# Antibody variants against ribosomal protein bS16

The target was small ribosomal subunit protein bS16 from Francisella philomiragia subsp. philomiragia.

Target sequence: MVVIRMARGGAKKRPFYRIVVADKRSPRDGRFIEKLGFFNPLAKGGEERLKLDVAKAEAWLAKGAQPSDRVASLIKEAKKVA

Starting antibody Fv, with its heavy chain (HC) and light chain (LC) each numbered sequentially: VH: QVQLQESGPGLVKPSETLSLTCTVSGFSVDHDLLHWVRQAPGKGLEWLGVIRPGGNTNYNTPFTSRLTISVDTSKNQFSLKLSSVTAADTAVYYCARFDYFEFSHWGQGTLVTVSS VL: EIVLTQSPDFQSVTPKEKVTITCRASQSVYFFLHWYQQKPDQSPKLLIKHATTLASGIPSRFSGSGSGTDFTLTINSLEAEDAATYYCQQDWSKRDTFGQGTKLEIK

Folding the sequences together gives this model.
Amino acid sequence: MVVIRMARGGAKKRPFYRIVVADKRSPRDGRFIEKLGFFNPLAKGGEERLKLDVAKAEAWLAKGAQPSDRVASLIKEAKKVA
Amino acid sequence: QVQLQESGPGLVKPSETLSLTCTVSGFSVDHDLLHWVRQAPGKGLEWLGVIRPGGNTNYNTPFTSRLTISVDTSKNQFSLKLSSVTAADTAVYYCARFDYFEFSHWGQGTLVTVSS
Amino acid sequence: EIVLTQSPDFQSVTPKEKVTITCRASQSVYFFLHWYQQKPDQSPKLLIKHATTLASGIPSRFSGSGSGTDFTLTINSLEAEDAATYYCQQDWSKRDTFGQGTKLEIK
Repeated sequence: MVVIRMARGGAKKRPFYRIVVADKRSPRDGRFIEKLGFFNPLAKGGEERLKLDVAKAEAWLAKGAQPSDRVASLIKEAKKVA
Repeated sequence: QVQLQESGPGLVKPSETLSLTCTVSGFSVDHDLLHWVRQAPGKGLEWLGVIRPGGNTNYNTPFTSRLTISVDTSKNQFSLKLSSVTAADTAVYYCARFDYFEFSHWGQGTLVTVSS
Repeated sequence: EIVLTQSPDFQSVTPKEKVTITCRASQSVYFFLHWYQQKPDQSPKLLIKHATTLASGIPSRFSGSGSGTDFTLTINSLEAEDAATYYCQQDWSKRDTFGQGTKLEIK
């Protein structure tokens, strides 16, 4: 089963998340099929908070990849659906 | 506790502007996607539009020329203005937060009647 | 615009029956489909998010299934308190849309 989820990166106390396509059975060590972008919850000033390749995300959704609730929210934000 | 509460006049004359305010507590208006939805008596739910962090808006197509959604961060409020109203704009108006990761929450709704 | 068409528009049902409501999208919304319950004079209440995930505090007799264009809300054993109008909603496109609603009455 293929999922789209966040994988934590960045420094201690400065969380930075990669948005990745992975097999659901993949361990927490972060192996993944494809990186779609990132989410930086601590972004300041000119730092980019969210970068997501929406076209690639949609292609994976069309193949049946299931996004986590957080990733679904970020896809919506990146699409500027609202 | 999270709350959204609509306020404004319950009666508006035809051709005038309908103006509503949503007062938000428990989260900040400048961090979330904030929606207006309405429901005419006996009818279904109709999405009106959304304002996002940073102030960009997106409106349902029939309302693009008449609808303005704006935010006042100092009062933690966001608002709706719908110009040139007719009886067809009579509805219960809801403000809402749609976030399917954290939580979704609706105001209690306020009836606005458009009548002479 | 993505049109959501619910079926049926109205259903009179007996307690303890299984009830199925469908929602069909005019184009794929993937998993971005949600179900709401609305009782008279109340705000809509979230039942199911992202097609299949039960919202917090919702009884397990409610379930959702489907993806893409075809979605189903199931009430496994109807209770009298489930008399309400049910709406599907999509938030995949830049304009949200709701289905026209399905009214359930107890008979």

All structures and binding outcomes described here were computed predictions, not measurements.

## HC CDR2 and the target's C-terminus

HC R52S made the binder far stickier toward the target in the prediction. The arginine had rested against target K80, whereas serine only grazed K80 and V81. HC L33 and HC V50 now packed against that lysine, and HC H31 gained a backbone hydrogen bond to target R49. Removing a long, positive side chain from beside a lysine probably eased both crowding and repulsion. This mutant became the parent.

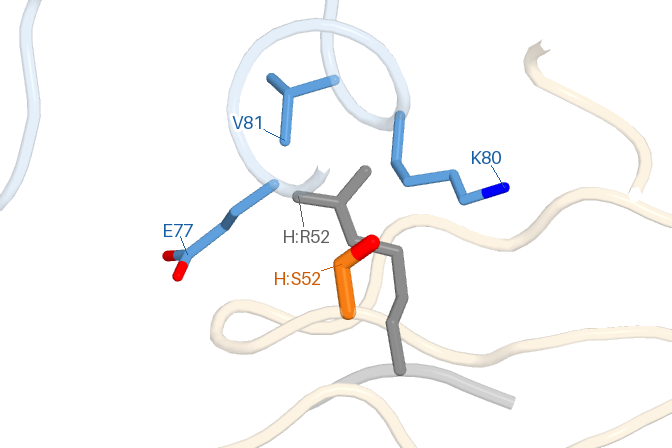
HC R52S near target E77, K80 and V81, with the old side chain in gray, the new one in orange and target residues in blue. These views use one predicted model apiece and draw its polar contacts as dashes; some don't hold up in repeat predictions, and the text doesn't count them.

## The LC loops and their HC neighbors

The predicted affinity of LC W92D came out far behind the parent's. This CDR3 tryptophan had lain across target E58, L61 and K79. Aspartate kept the backbone hydrogen bond to target K79 and added a salt bridge there, but it gave up the packing and put a negative charge near target E58, which lost its hydrogen bond to LC Y30. The new charge pair was apparently poor compensation.

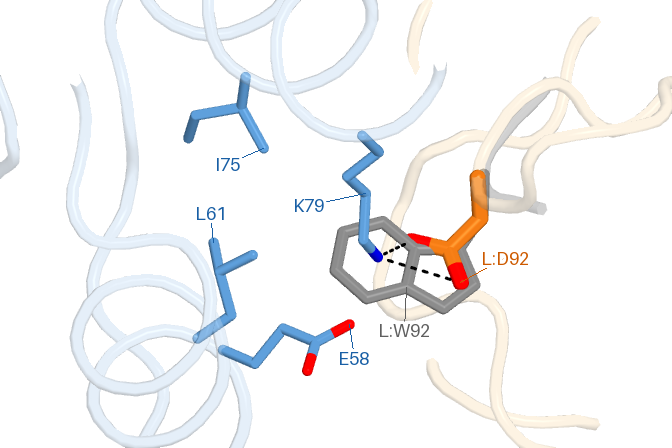
LC W92D with target E58, L61, I75 and K79.

For HC S52R + LC F31I + LC W92P, the computed verdict on binding was strongly unfavorable. In the parent, LC F31 had touched target Q66, and LC W92 had covered target E58, L61 and K79. The mutant could not be placed reliably, so its contacts were unknown. Returning arginine to the vicinity of target K80 and replacing tryptophan with a backbone-constraining proline were both plausible costs.

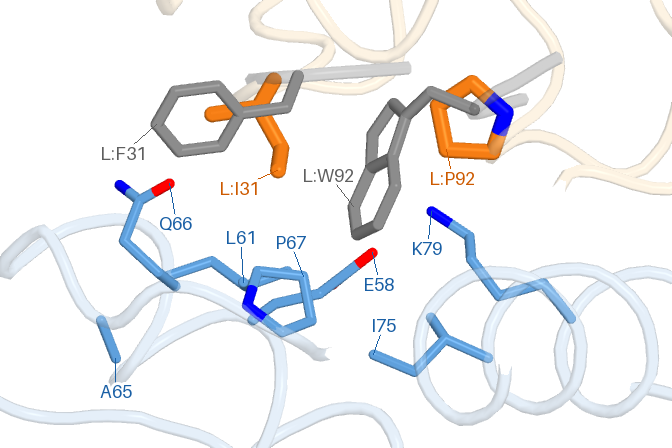
LC W92P and LC F31I with target E58, L61, Q66, I75 and K79 among the nearby residues.

The binder with LC D91Y was a much weaker predicted hit than the parent. The CDR3 aspartate had sat against target K76 and formed a salt bridge with it, while the tyrosine version had no dependable binding arrangement. A bulky, neutral ring cannot supply that charge pairing, and it may also have been too large for the space.

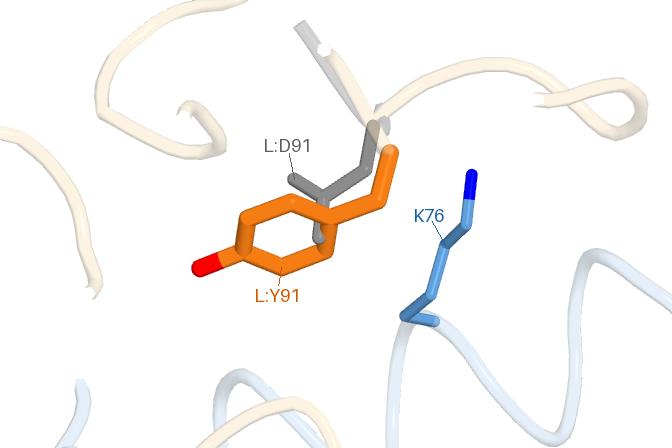
LC D91Y beside target K76.

## HC CDR3 and the helix around target D69

HC F98V + HC F101V + LC F32M left the modelled binder far less sticky. HC F98 had made a backbone hydrogen bond to target K76, HC F101 had leaned on target D69 and R70, and LC F32 had covered target A72 and I75. No trustworthy complex emerged for the mutant. Losing these rings may have affected loop shape as well as packing, but their individual effects could not be separated.

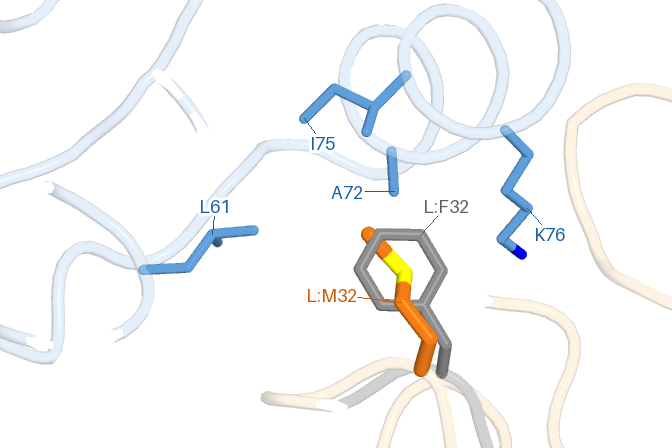
LC F32M with target L61, A72, I75 and K76.

Set against the parent, HC S52D + HC F101W + LC H50Q fell far behind in expected affinity. HC D52 met target V81, and HC W101 contacted target D69 and R70 as phenylalanine had. In LC CDR2, histidine had hydrogen-bonded to target D69 and packed against D69 and A72, but glutamine only skimmed that area. The missing hydrogen bond was one possible cause, alongside the bigger ring and the added charge.

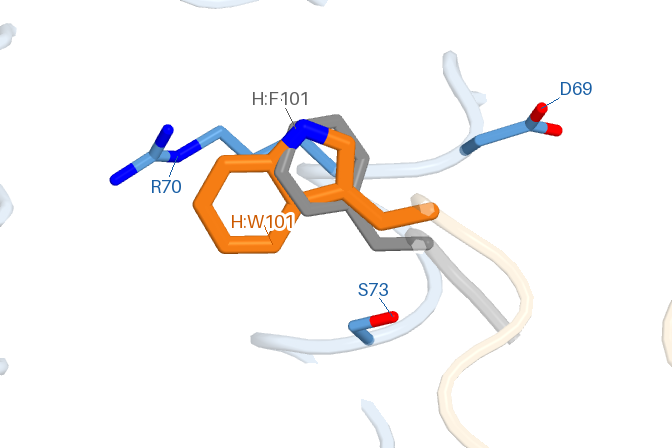
HC F101W with target D69, R70 and S73.

## HC CDR1, HC CDR2 and the target's basic residues

The predicted binding verdict on HC L33R was unfavorable. The CDR1 leucine had nestled against target K76 and K80, whose long carbon chains can suit a nonpolar partner. Arginine still reached both, but brought positive charge close to K76. Hydrogen bonds from HC H31 to target R49 and from HC N58 to the target K80 backbone disappeared, as did HC P53's contact with target E77. Repulsion probably unsettled the surrounding loops.

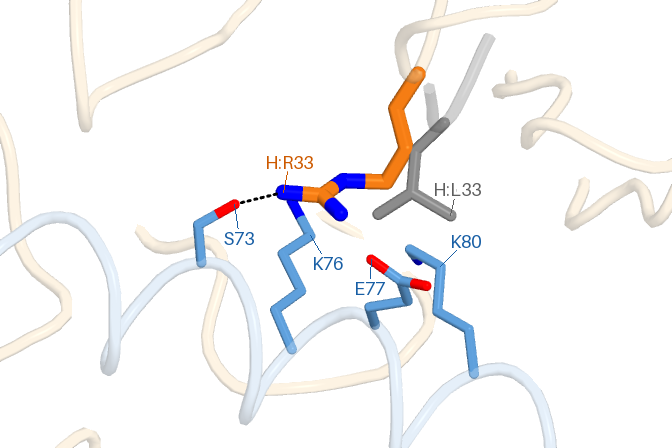
HC L33R with target S73, K76, E77 and K80.

With HC P53R + HC Y100N + LC D96S, the binder was a weaker computed hit than the parent. HC P53 had contacted target E77, whereas arginine lay against the similarly charged target R49. HC position 100 touched the target only lightly before and after. LC S96 lost the aspartate's salt bridge to target K80. HC D99 gained one to target K76, seemingly too little to offset the charge mismatch and lost contacts.

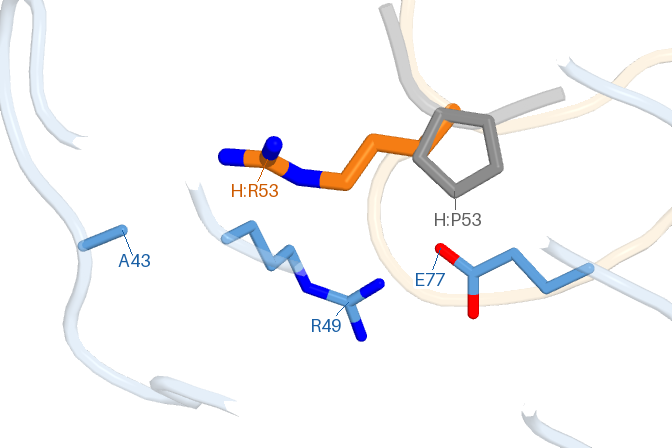
HC P53R with target A43, R49 and E77.

## Aromatic positions in both CDR3 loops

LC W92N was predicted to make the binder less sticky. Asparagine retained the backbone hydrogen bond to target K79 and formed a further hydrogen bond to it, but the tryptophan's packing vanished, along with the bond between LC Y30 and target E58. The penalty was milder than with aspartate. This suggested that losing the ring was costly in itself, and that negative charge beside target E58 added to the cost.

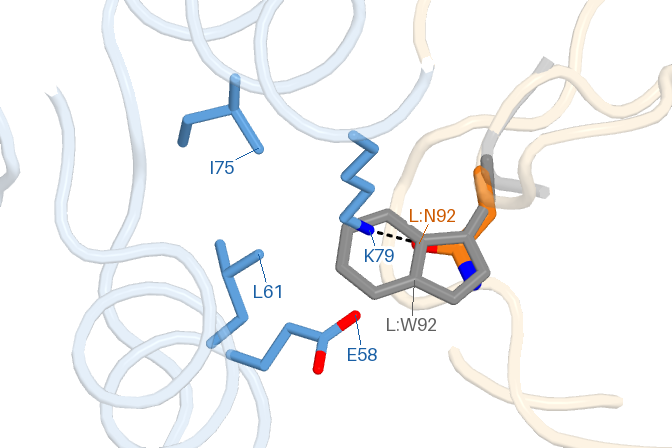
LC W92N with target E58, L61, I75 and K79.

The modelled affinity of HC F101I came out ahead of the parent's. Isoleucine preserved the contacts with target D69 and R70 and also reached S73, although LC H50 stopped packing against target A72. A compact, branched side chain may have fitted this stretch of helix better than a flat ring. The mutant became the parent, carrying HC R52S + HC F101I.

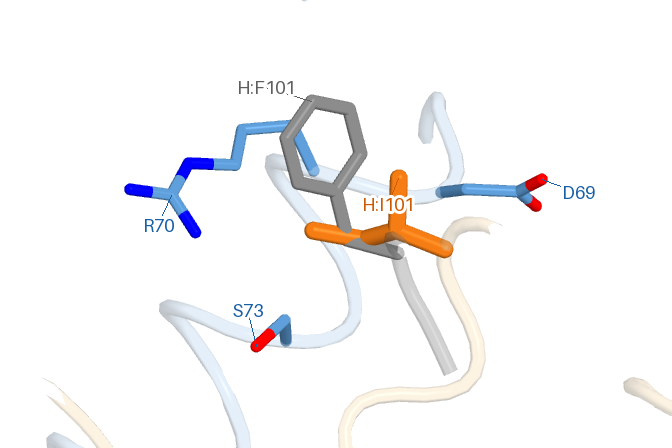
HC F101I with target D69, R70 and S73.

For HC S52Y + HC P53W + LC W92D, the predicted verdict was heavily unfavorable. Large rings replaced the small HC residues next to target E77, K80 and V81, and the LC tryptophan that had covered target E58, L61, I75 and K79 was gone. The mutant's position on the target was uncertain. LC W92D had already been very damaging alone, so this said little about the HC changes.

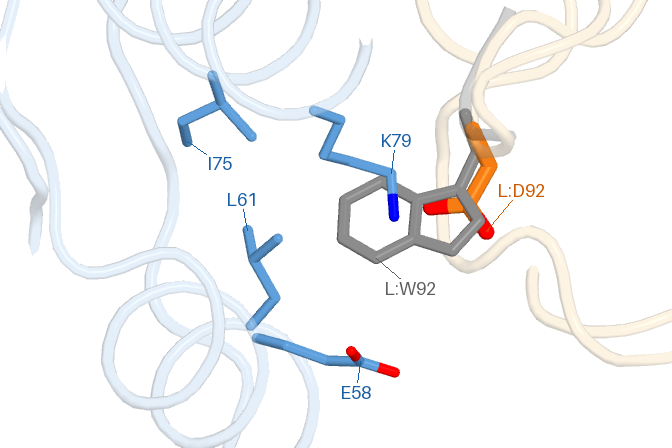
LC W92D, overlaid on the parent's pose, with target E58, L61, I75 and K79.

## Around target K76, K80 and V81

The binder with LC D91Y, now made on the updated parent, was again a far weaker hit in the prediction. As before, the change removed the aspartate paired with target K76, and no convincing complex was found. The repeat supported a need for a small, acidic residue here, whether HC position 101 held phenylalanine or isoleucine.

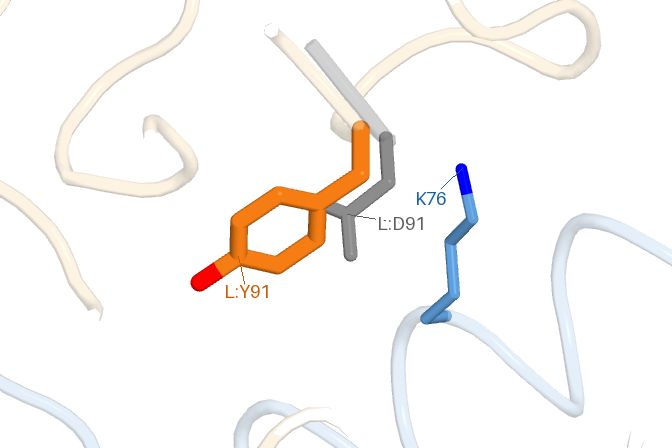
LC D91Y next to target K76.

HC S52G + HC Y100G + LC F31M rendered the binder stickier in the model. LC F31 had only brushed target A65 in this parent, while methionine settled against target P67. Both glycines replaced residues with marginal contacts; HC G52 still grazed target V81, and HC G100 had no consistent partner.

Nearby, HC L33 shifted from target K80 to V81, and HC V50 and HC N58 let go of K80. HC N56 gained a hydrogen bond to the target V81 backbone, and LC D91 a backbone hydrogen bond to target K80. Extra room and a flexible methionine may have allowed a better fit, though no single change could be credited. All three were carried into the new parent.

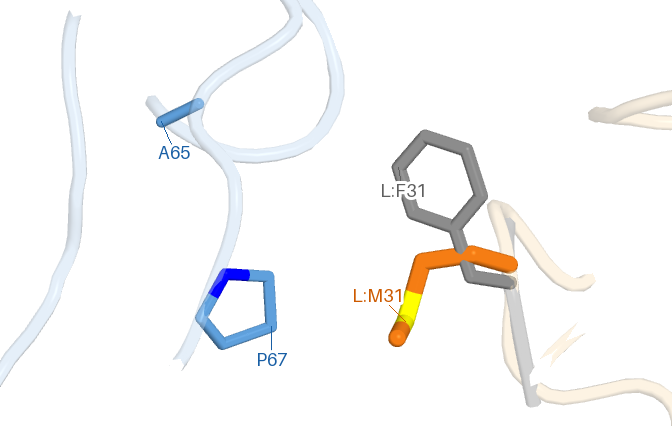
LC F31M with target A65 and P67.

In computed affinity, LC D96G trailed far behind the parent. The CDR3 aspartate had formed a salt bridge with target K80, which glycine hardly reached. LC D91 also lost its backbone hydrogen bond to that lysine. New hydrogen bonds from LC H50 to target K76 and from LC K94 to target K80 did not make up the difference, suggesting that K80 needed an acidic partner.

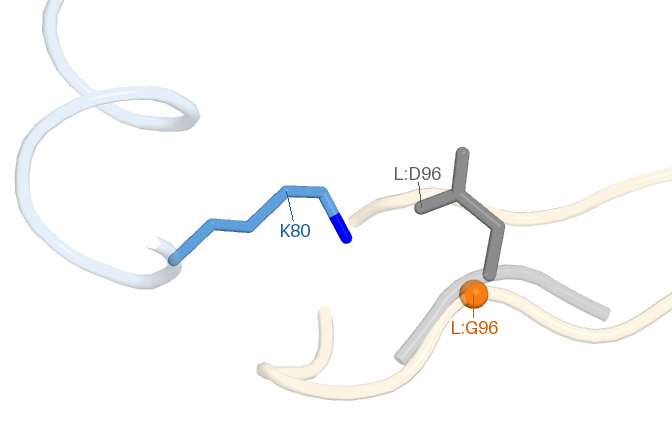
LC D96G beside target K80.

The modelled binding verdict on HC G52R + LC W92V + LC S93N was strongly unfavorable. In the parent, HC G52 had sat by target V81, LC W92 had spanned target E58, L61, I75 and K79, and LC S93 had made a backbone hydrogen bond to target K80. The mutant's placement was too uncertain to give contacts. The returning arginine and missing tryptophan both echoed earlier losses, while the effect of LC S93N remained unknown.

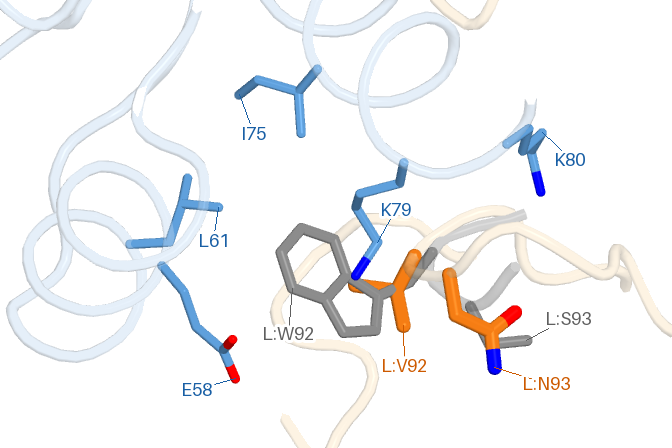
LC W92V and LC S93N, overlaid on the parent's pose, with target E58, L61, I75, K79 and K80.

## The whole interface

The best design overall differed from the start by HC R52G + HC Y100G + HC F101I + LC F31M. It was predicted to bind far better than the starting antibody, and its interface was modelled with confidence.

Final sequence: VH: QVQLQESGPGLVKPSETLSLTCTVSGFSVDHDLLHWVRQAPGKGLEWLGVIGPGGNTNYNTPFTSRLTISVDTSKNQFSLKLSSVTAADTAVYYCARFDGIEFSHWGQGTLVTVSS VL: EIVLTQSPDFQSVTPKEKVTITCRASQSVYMFLHWYQQKPDQSPKLLIKHATTLASGIPSRFSGSGSGTDFTLTINSLEAEDAATYYCQQDWSKRDTFGQGTKLEIK

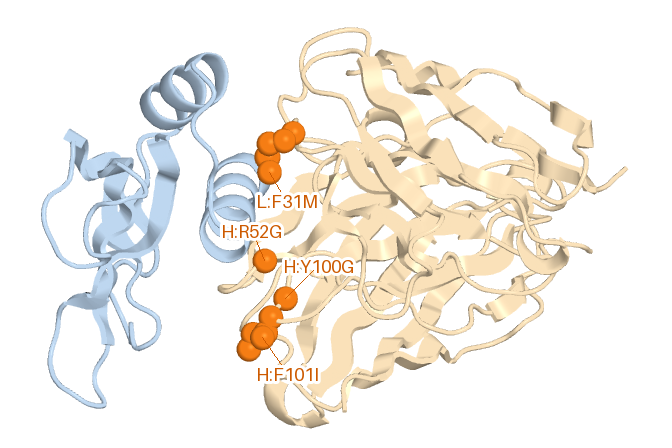
The final complex, with the target in pale blue, the binder in pale orange and side chains that differ from the start as orange spheres.

The predictions favored acidic partners for the target's lysines: LC D91 for K76, joined by HC D99, and LC D96 for K80. They also favored a broad aromatic side chain at LC position 92, where tryptophan covered target L61 and I75 along with E58 and K79. LC Y30 and LC F32 extended that packing, and LC H50 hydrogen-bonded to target D69, although none of these was changed alone.

Around this core, the preferred residues were small or nonpolar: serine or glycine at HC 52, leucine over arginine at HC 33, and isoleucine over phenylalanine at HC 101, even though that isoleucine was not among the final design's main contacts. HC G100 and LC M31 were supported only as part of a combination.

The changes to avoid, by these predictions, were adding positive charge beside target K76, K80 and possibly R49, removing the aspartate at LC 91 or LC 96, and trading LC W92 for a small polar residue, especially an acidic one next to target E58.